# Tuning an antibody against a DUF4031 domain-containing protein

The starting design is an antibody Fv whose VH and VL loops both rest against the target, a DUF4031 domain-containing protein.

Target: MTVYIDPPAWPGHGRMWSHLVSDASFDELHAFAARLGVPRRAFERDHYDIPEHRYADAVRAGAVEVGSREVVRLLRAAGLRRRKGRAQRRSS

Starting design: VH: QVQLVQSGAEVKKPGASVKVSCKAFGYTFTDYFIHWVRQAPGQGLEWVGWIYPEAGYTNYAQKFQGRVTMTRDTSISTAYMELSRLRSDDTAVYYCARASPDDYWTTALLYWGQGTMVTVSS VL: DIQMTQSPSSVSASVGDRVTIACRASQSIDDFLNWYQQRPGKAPQLLIYAATKLQSGVPSRFSGSGSGTDFTLTINSLQPEDFATYYCQQSFSRPYTFGGGTKLEIK

Computed backbone of the complex, before any changes:
């Protein structure tokens, strides 16, 4: 089970962002993100968006650096790919 | 309206432990980190650590590692900070705080408890 | 840890004055700087986040500027209720350190 991160090359809200994904489960991903100080409510369909200043923290915590095209392949291979616009369930 | 309500003042002797509570109102307790910040009399603010109530994960400033334990009880929306092996220089007001809902990555502490005075004296 | 240095440690000013308070980080923190006001006997209150963004409900006479290592809080047209201590805080990396504070005294 491995968590992956792509380079912080995605612009938004005046910052640059990475995608944090799991090759195994959303539960693994949620636990990893929480250890970085990223709350569950920041989950976006199949990933977390990680701002550039936290990228190094994610790598130190064990996220494996990959290219952005590989992120999509990893999600598909794990059966975790979710289409844009699909509503996410939240813990009550 | 978000509110954090803390337990009352404590007087302790050196070597004892203290446990401060922080009860959350007006939001989903498990959705947000709770930060702990202290302030010695006449001095500045010092970040102690945080807890994520959903999973119970914690992070402590290195200065407090090994002496601080942060816990929570999600059934009563309450966070706790316990500080052990107290010294006179642990005398401070201890605050719990929660970040803004829209800007979690800036860790801007918008909602604060009223503070709990902990006095350590022999 | 990232050290945050505030200056001055105290300042006296008159109602209507413009006051500036400086905060310097020991390394670049981009715009991850927050400003708080603390009145005597009260918890801190958030004024400015992300270096320049005014928190909802905070009077427009407060403004923040800077990025990287050098930051400024400005109070235009000082009011009697602005008598307080002001703290900067970096939120770039843990531990989220605070500056030493600046006590603003009204003449």
């Amino acid at each position: 089970m491995t968590v992956y991160i792509d380079p912080p090359a995605w612009p938004g809200h005046g910052r640059m962002w990475s995608h944090l994904v799991s090759d195994a489960s959303f539960d693994e991903l949620h636990a990893f993100a929480a250890r970085l100080g990223v709350p569950r409510r920041a989950f976006e369909r199949d990933h977390y968006d990680i701002p550039e200043h936290r990228y190094a923290d994610a790598v130190r915590a064990g996220a494996v650096e990959v290219g952005s095209r590989e992120v999509v392949r990893l999600l598909r291979a794990a059966g975790l790919r979710r289409r844009k616009g699909r509503a996410q369930r939240r813990s009550s | 309206q978000v509110q954090l309500v803390q337990s009352g003042a404590e007087v302790k002797k050196p070597g004892a432990s203290v446990k401060v509570s922080c009860k959350a109102f007006g939001y989903t307790f498990t959705d947000y980190f709770i930060h702990w910040v202290r302030q010695a009399p006449g001095q500045g603010l010092e970040w102690v650590g945080w807890i994520y109530p959903e999973a119970g994960y914690t992070n402590y400033a290195q200065k407090f590692q090994g002496r601080v334990t942060m816990t929570r009880d999600t059934s009563i929306s309450t966070a706790y900070m316990e500080l052990s092996r107290l010294r006179s220089d642990d005398t401070a007001v201890y605050y719990c705080a929660r970040a803004s809902p829209d800007d979690y990555w800036t860790t801007a502490l918008l909602y604060w408890g009223q503070g709990t005075m902990v006095t350590v004296s022999s | 840890d990232i050290q945050m240095t505030q200056s001055p440690s105290s300042v006296s000013a008159s109602v209507g004055d413009r006051v500036t308070i400086a905060c310097r980080a020991s390394q670049s923190i981009d715009d991850f700087l927050n400003w708080y006001q603390q009145r005597p006997g009260k918890a801190p209150q958030l004024l400015i986040y992300a270096a320049t963004k005014l928190q909802s409900g905070v009077p427009s006479r407060f403004s923040g500027s800077g990025s990287g290592t050098d930051f400024t809080l400005t109070i235009n047209s000082l009011q009697p209720e602005d008598f307080a201590t002001y703290y900067c805080q970096q939120s770039f990396s843990r531990p989220y350190t605070f500056g030493g504070g600046t006590k603003l005294e009204i003449k």

Numbering runs sequentially along each chain. Antibody residues carry VH or VL, and unprefixed residues belong to the target. Every structure and outcome here is computed, with none measured in an assay.

VH F33, VH W50, VH Y52 and VH Y57 cover the helix and loop running from A31 to P39. VH Y104 lies against V38, P39, R41 and A42, and VH W105 against W17 and P51. VL F32 and VL F92 meet H53, while salt bridges join VL D31 to R15 and VH E54 to R40. This design is the first baseline, the best so far against which each round is judged.

## Round 1: VL D31W

Q: Quick check on VL D31W: predicted gain, loss, or wash?

A: A large loss. The CDR-L1 aspartate pairs with the positive charge of R15. Tryptophan is bulky and neutral, and the variant cannot be placed reliably on the target, plausibly because that salt bridge is gone.

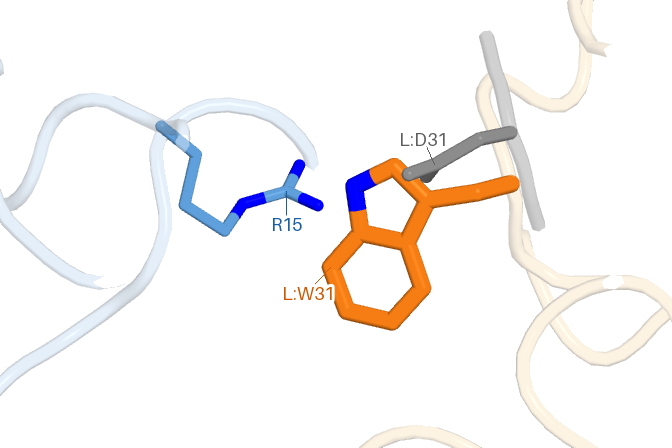
VL D31W beside R15, with the old side chain gray, the new one orange and target residues blue. The close-ups each come from a single predicted structure, whose polar contacts are dashed; only those that persist from model to model count as bonds in the text.

## Round 2: VL D31Y

Q: For predicted binding, is VL D31Y an upgrade or a downgrade?

A: A steep downgrade. Tyrosine offers a hydroxyl but no negative charge for R15, and the pose is again uncertain. Both aromatic substitutions suggest that this spot needs aspartate's charge, its small size, or both.

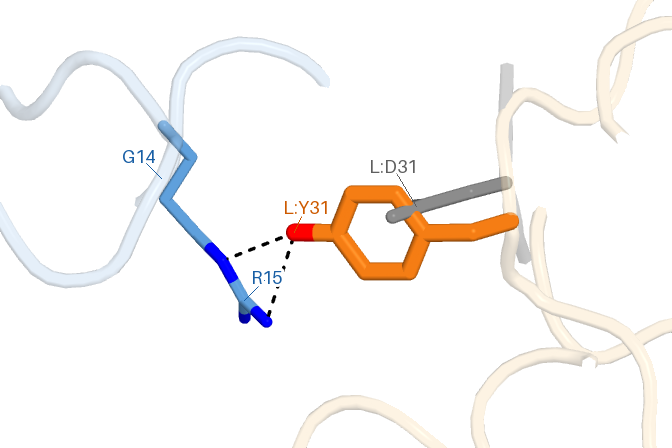
VL D31Y near G14 and R15.

## Round 3: VL F92N

Q: Is VL F92N modelled as a stronger or weaker binder than the baseline?

A: Neither, about on par. This CDR-L3 position trades ring contact with H53 for a backbone hydrogen bond to R54. Elsewhere, VH Y104 bonds to the D49 backbone but leaves R41, among other shifts that may cancel out. The baseline stays.

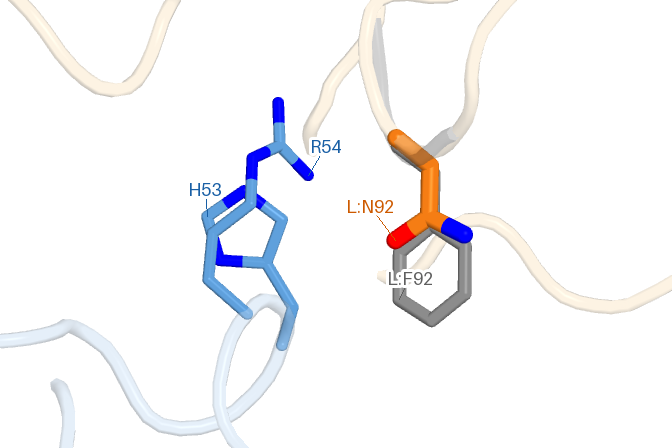
VL F92N with H53 and R54.

## Round 4: VL S91Y

Q: Could you tell me whether VL S91Y tends to improve or spoil predicted binding?

A: It tends to spoil it badly. The CDR-L3 serine only grazes H53 and R54, and with tyrosine no dependable pose emerges. There may be too little room for a ring.

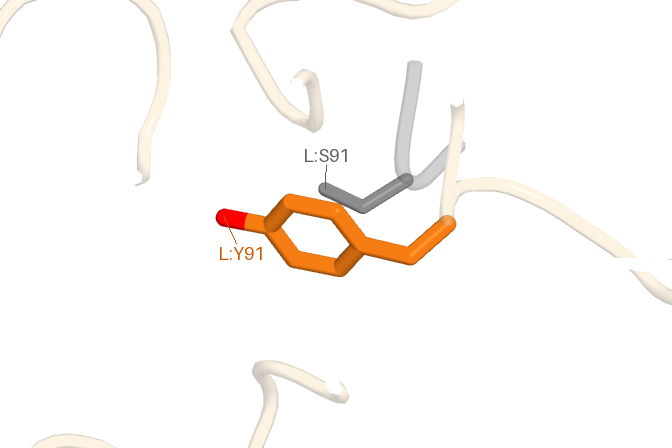
A close view of VL S91Y.

## Round 5: VH S100G

Q: Would you tell me whether VH S100G improves the expected affinity?

A: No, it holds about steady. Serine and glycine alike only brush R41 from CDR-H3, so the hydroxyl appears to contribute little. The substitution is not kept.

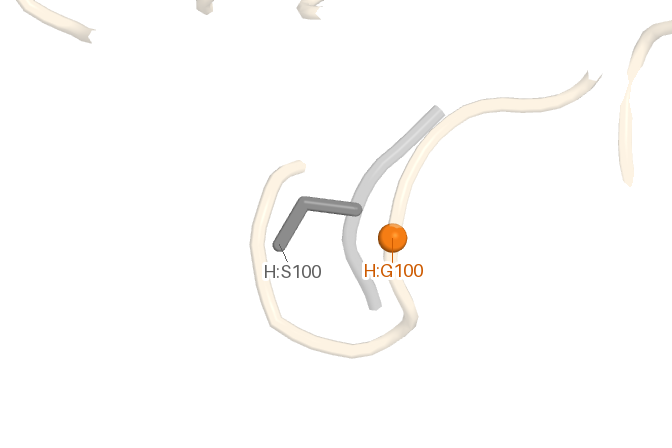
A close view of VH S100G.

## Round 6: VL F32W

Q: VL F32W: computed gain, loss, or wash?

A: A wash. The CDR-L1 phenylalanine lies against R15 and H53. Tryptophan keeps those contacts, reaches P51 and hydrogen-bonds to H53. The contacts do not explain why this brings no benefit, and phenylalanine stays.

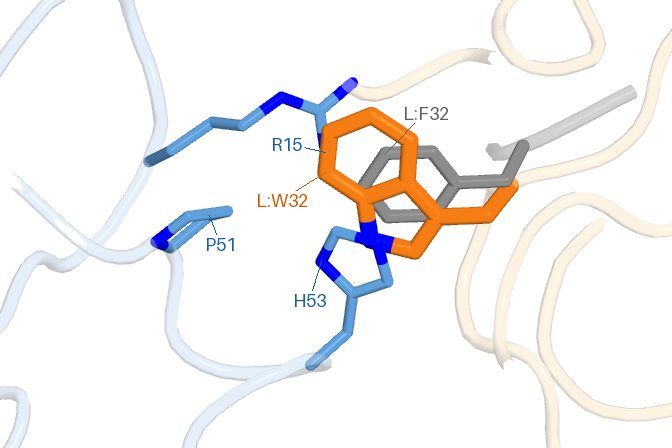
VL F32W among R15, P51 and H53.

## Round 7: VH E54Y

Q: Is VH E54Y an upgrade or a downgrade for modelled binding?

A: A major downgrade. The CDR-H2 glutamate forms a salt bridge with R40, which neutral tyrosine cannot do, and the antibody's placement becomes uncertain. As at R15, an acidic partner seems to suit the arginine better than a ring.

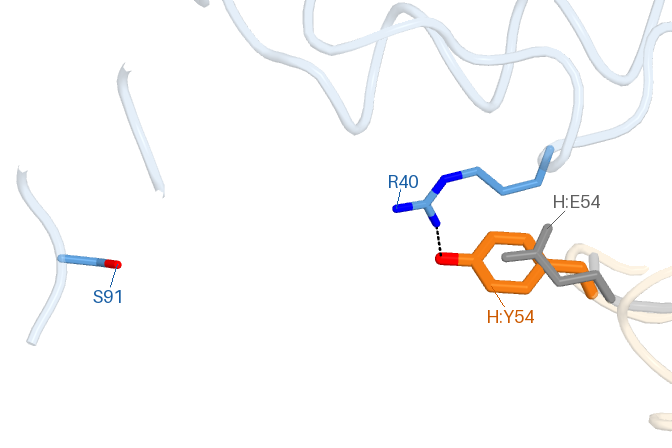
VH E54Y with the target's R40 and S91.

## Round 8: VL Y96D

Q: Is VL Y96D predicted to bind more strongly or more weakly than the baseline?

A: More weakly. The CDR-L3 tyrosine hydrogen-bonds to R54. Aspartate might look like a natural partner for arginine, but it yields no trustworthy pose. It may be too short to reach, or leave a gap where the ring sits.

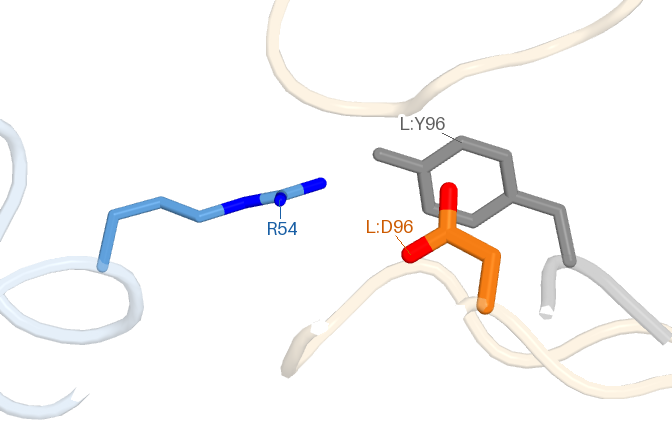
VL Y96D beside R54.

## Round 9: VL R94Y

Q: Please let me know: does VL R94Y tend to improve or spoil computed binding?

A: It tends to improve it. The CDR-L3 arginine hardly reaches R35, whereas tyrosine rests against R54. The benefit may come from that new contact, from removing a positive charge near the target's arginines, or both. VL R94Y joins the baseline.

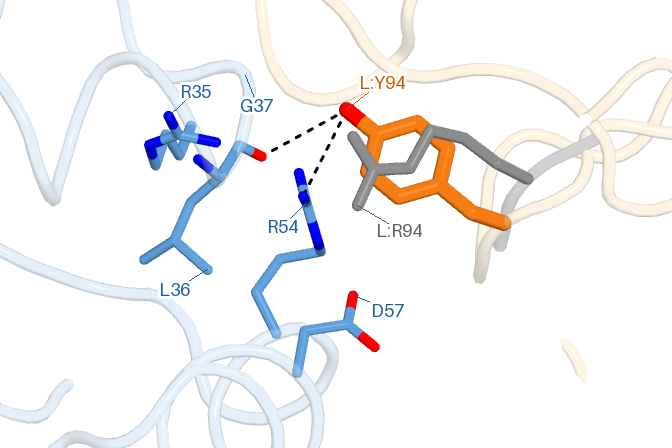
VL R94Y with R35, L36, G37, R54 and D57.

## Round 10: VH F33N

Q: May I ask whether VH F33N improves predicted affinity?

A: No, it drops sharply. The CDR-H1 phenylalanine covers G37, V38 and P39, a loop with no polar side chains. Asparagine is smaller and polar, so it probably cannot cover that surface, and the complex has no convincing arrangement.

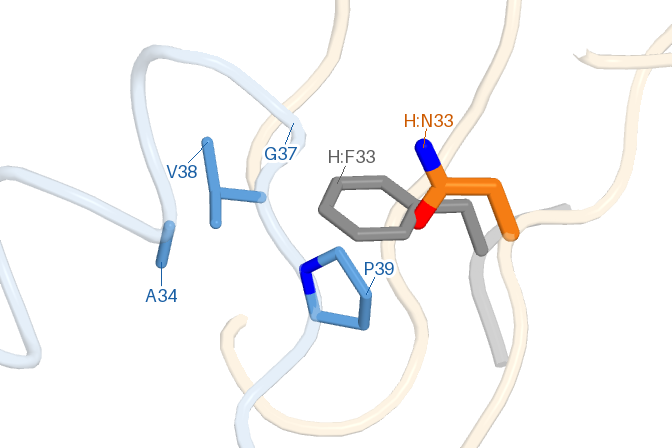
VH F33N facing A34, G37, V38 and P39.

## Round 11: VH F33S

Q: Quick check on VH F33S: modelled gain, loss, or wash?

A: A heavy loss. Serine has even less surface to offer G37, V38 and P39, and the pose is again unreliable. Together, these substitutions suggest that the ring's bulk matters here.

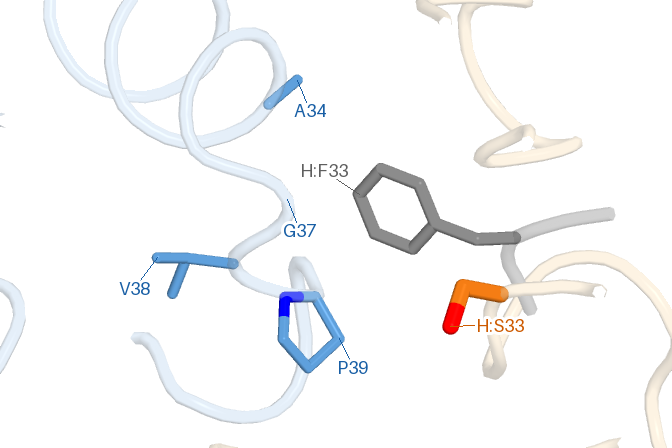
VH F33S facing A34, G37, V38 and P39.

## Round 12: VH Y32Q

Q: For expected binding, is VH Y32Q an upgrade or a downgrade?

A: Neither; a sideways move. The CDR-H1 tyrosine leans on R41, while glutamine hydrogen-bonds to it. VL F92 and VL Y96 also pick up hydrogen bonds to R54. Either way of meeting R41 seems acceptable, and the baseline is unchanged.

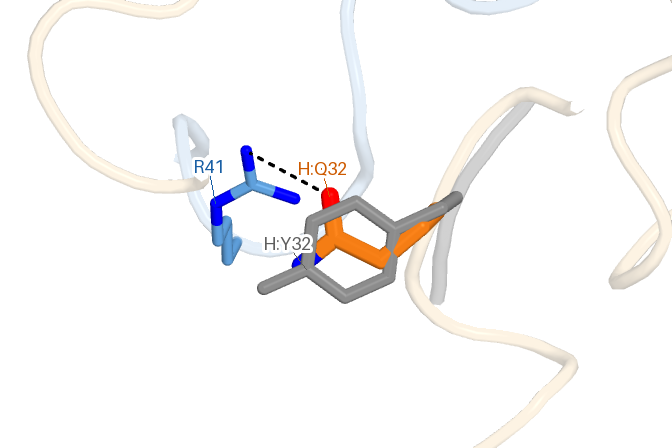
VH Y32Q beside R41.

## Round 13: VL F32Y

Q: Is VL F32Y a stronger or weaker predicted binder than the baseline?

A: Stronger. Tyrosine preserves the ring's contact with R15 and H53 and adds hydrogen bonds to both. VH W105 shifts from V38, I50 and P51 toward H13 and R15, and VL F92 gains a backbone hydrogen bond to R54. Since tryptophan bonds to H53 without benefit on the earlier baseline, the bond to R15 may be what counts. VL F32Y is carried forward.

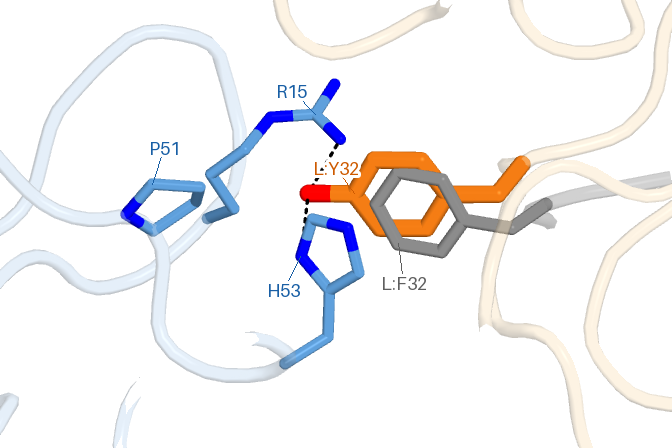
VL F32Y among R15, P51 and H53.

## Round 14: VL Y32S

Q: Could you say whether VL Y32S tends to improve or spoil modelled binding?

A: It tends to spoil it severely. Tyrosine meets R15 and H53 through both packing and hydrogen bonds, while the serine variant has no credible pose. A hydroxyl apparently needs the ring's reach and surface to be useful here.

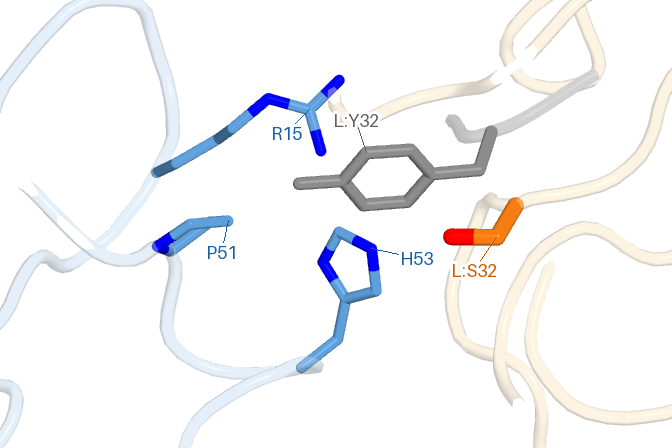
VL Y32S with R15, P51 and H53.

## Round 15: VL F92L

Q: Would you tell me whether VL F92L improves computed affinity?

A: No, it drops. Leucine keeps the contact with H53 and the backbone hydrogen bond to R54. Elsewhere, VH W105 regains P51 and VH F33 loses touch with A34. These contacts do not readily explain the drop, and asparagine's earlier tolerance argues against a strict need for a ring.

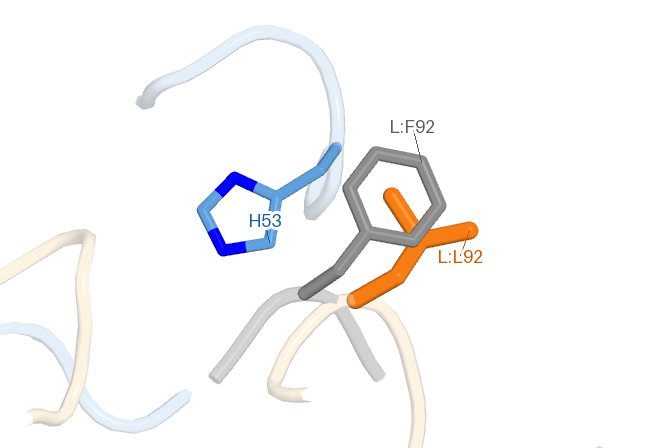
VL F92L beside H53.

## Round 16: VH F33Y

Q: VH F33Y: predicted gain, loss, or wash?

A: A gain. Phenylalanine covers A34, G37, V38 and P39. Tyrosine stays against A34 and G37 and hydrogen-bonds to the backbone of A34 and V38, a reminder that nonpolar residues still offer polar backbone atoms.

Nearby, VH Y57 gains a hydrogen bond to R35 and VH Y104 meets R41. VH D31 loses its backbone bond to R41, VH W50 leaves R35 and VH Y52 leaves P39. The likely advantage is adding hydrogen bonds while keeping the ring. VH F33Y enters the baseline.

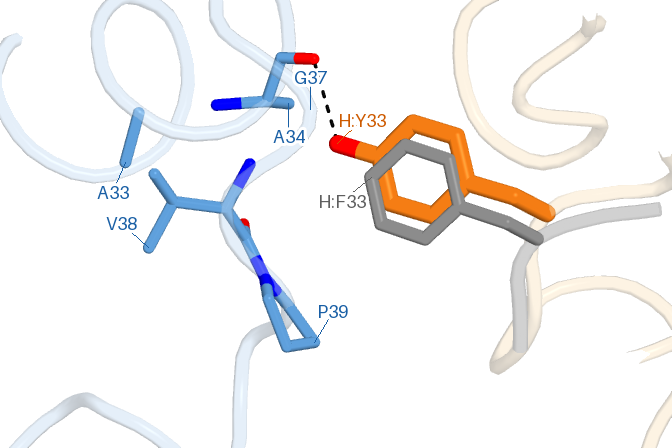
VH F33Y with A33, A34, G37, V38 and P39.

## Round 17: VL Y32D

Q: Is VL Y32D an upgrade or a downgrade for computed binding?

A: A severe downgrade. Aspartate removes the ring and hydroxyl that engage R15 and H53, and the antibody's position becomes doubtful. Even beside an arginine, negative charge seems unable to make up for the lost shape and reach.

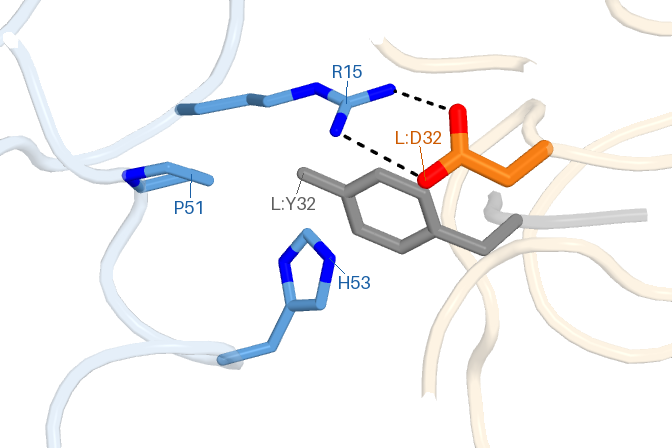
VL Y32D with R15, P51 and H53.

## Round 18: VH Y57Q

Q: Is VH Y57Q expected to be a stronger or weaker binder than the baseline?

A: Weaker. The CDR-H2 tyrosine spans A31, A34 and R35 on the helix and hydrogen-bonds to R35. Glutamine retains only A34, and VH Y104 leaves R41. VH Y33 picks up V38 and P39, and VH W50 meets R35, but these gains apparently cannot replace a broad ring along the helix.

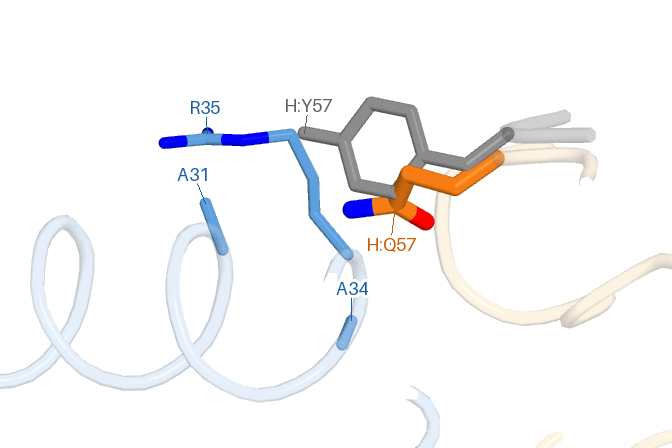
VH Y57Q along A31, A34 and R35.

## The final design and what the target wants

The best design carries VL R94Y, VL F32Y and VH F33Y. It is predicted to bind far better than the start, and its interface is modelled with confidence.

Final design: VH: QVQLVQSGAEVKKPGASVKVSCKAFGYTFTDYYIHWVRQAPGQGLEWVGWIYPEAGYTNYAQKFQGRVTMTRDTSISTAYMELSRLRSDDTAVYYCARASPDDYWTTALLYWGQGTMVTVSS VL: DIQMTQSPSSVSASVGDRVTIACRASQSIDDYLNWYQQRPGKAPQLLIYAATKLQSGVPSRFSGSGSGTDFTLTINSLQPEDFATYYCQQSFSYPYTFGGGTKLEIK

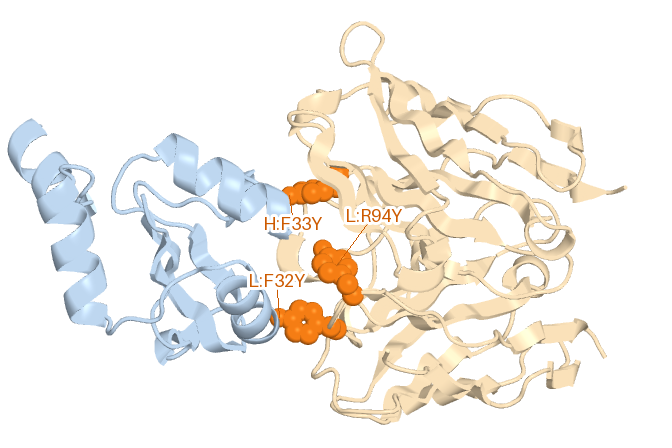
The final complex, with the target pale blue, the antibody pale orange and the side chains changed from the start as orange spheres.

The predictions favor aromatic rings across this surface, especially tyrosines whose hydroxyls can find partners. VH Y33 engages A34, G37 and the V38 backbone, VH Y57 lies along the helix, and VL Y32 meets R15 and H53. VH W50, VH Y52, VH Y104, VH W105 and VL F92 complete the aromatic contact, though of these only VL F92 is varied. Tyrosine is also preferred to arginine at VL 94, although it is not a main contact in the final model.

They also favor keeping aspartate at VL 31 opposite R15. VH E54 and VL Y96 outperform their tested replacements, even though their initial bonds to arginines are not among the final contacts.

The changes they disfavor are replacing those acids with rings, putting a large side chain at VL 91, using leucine at VL 92, and exchanging the rings at VH 33, VH 57, VL 32 or VL 96 for smaller polar or acidic side chains.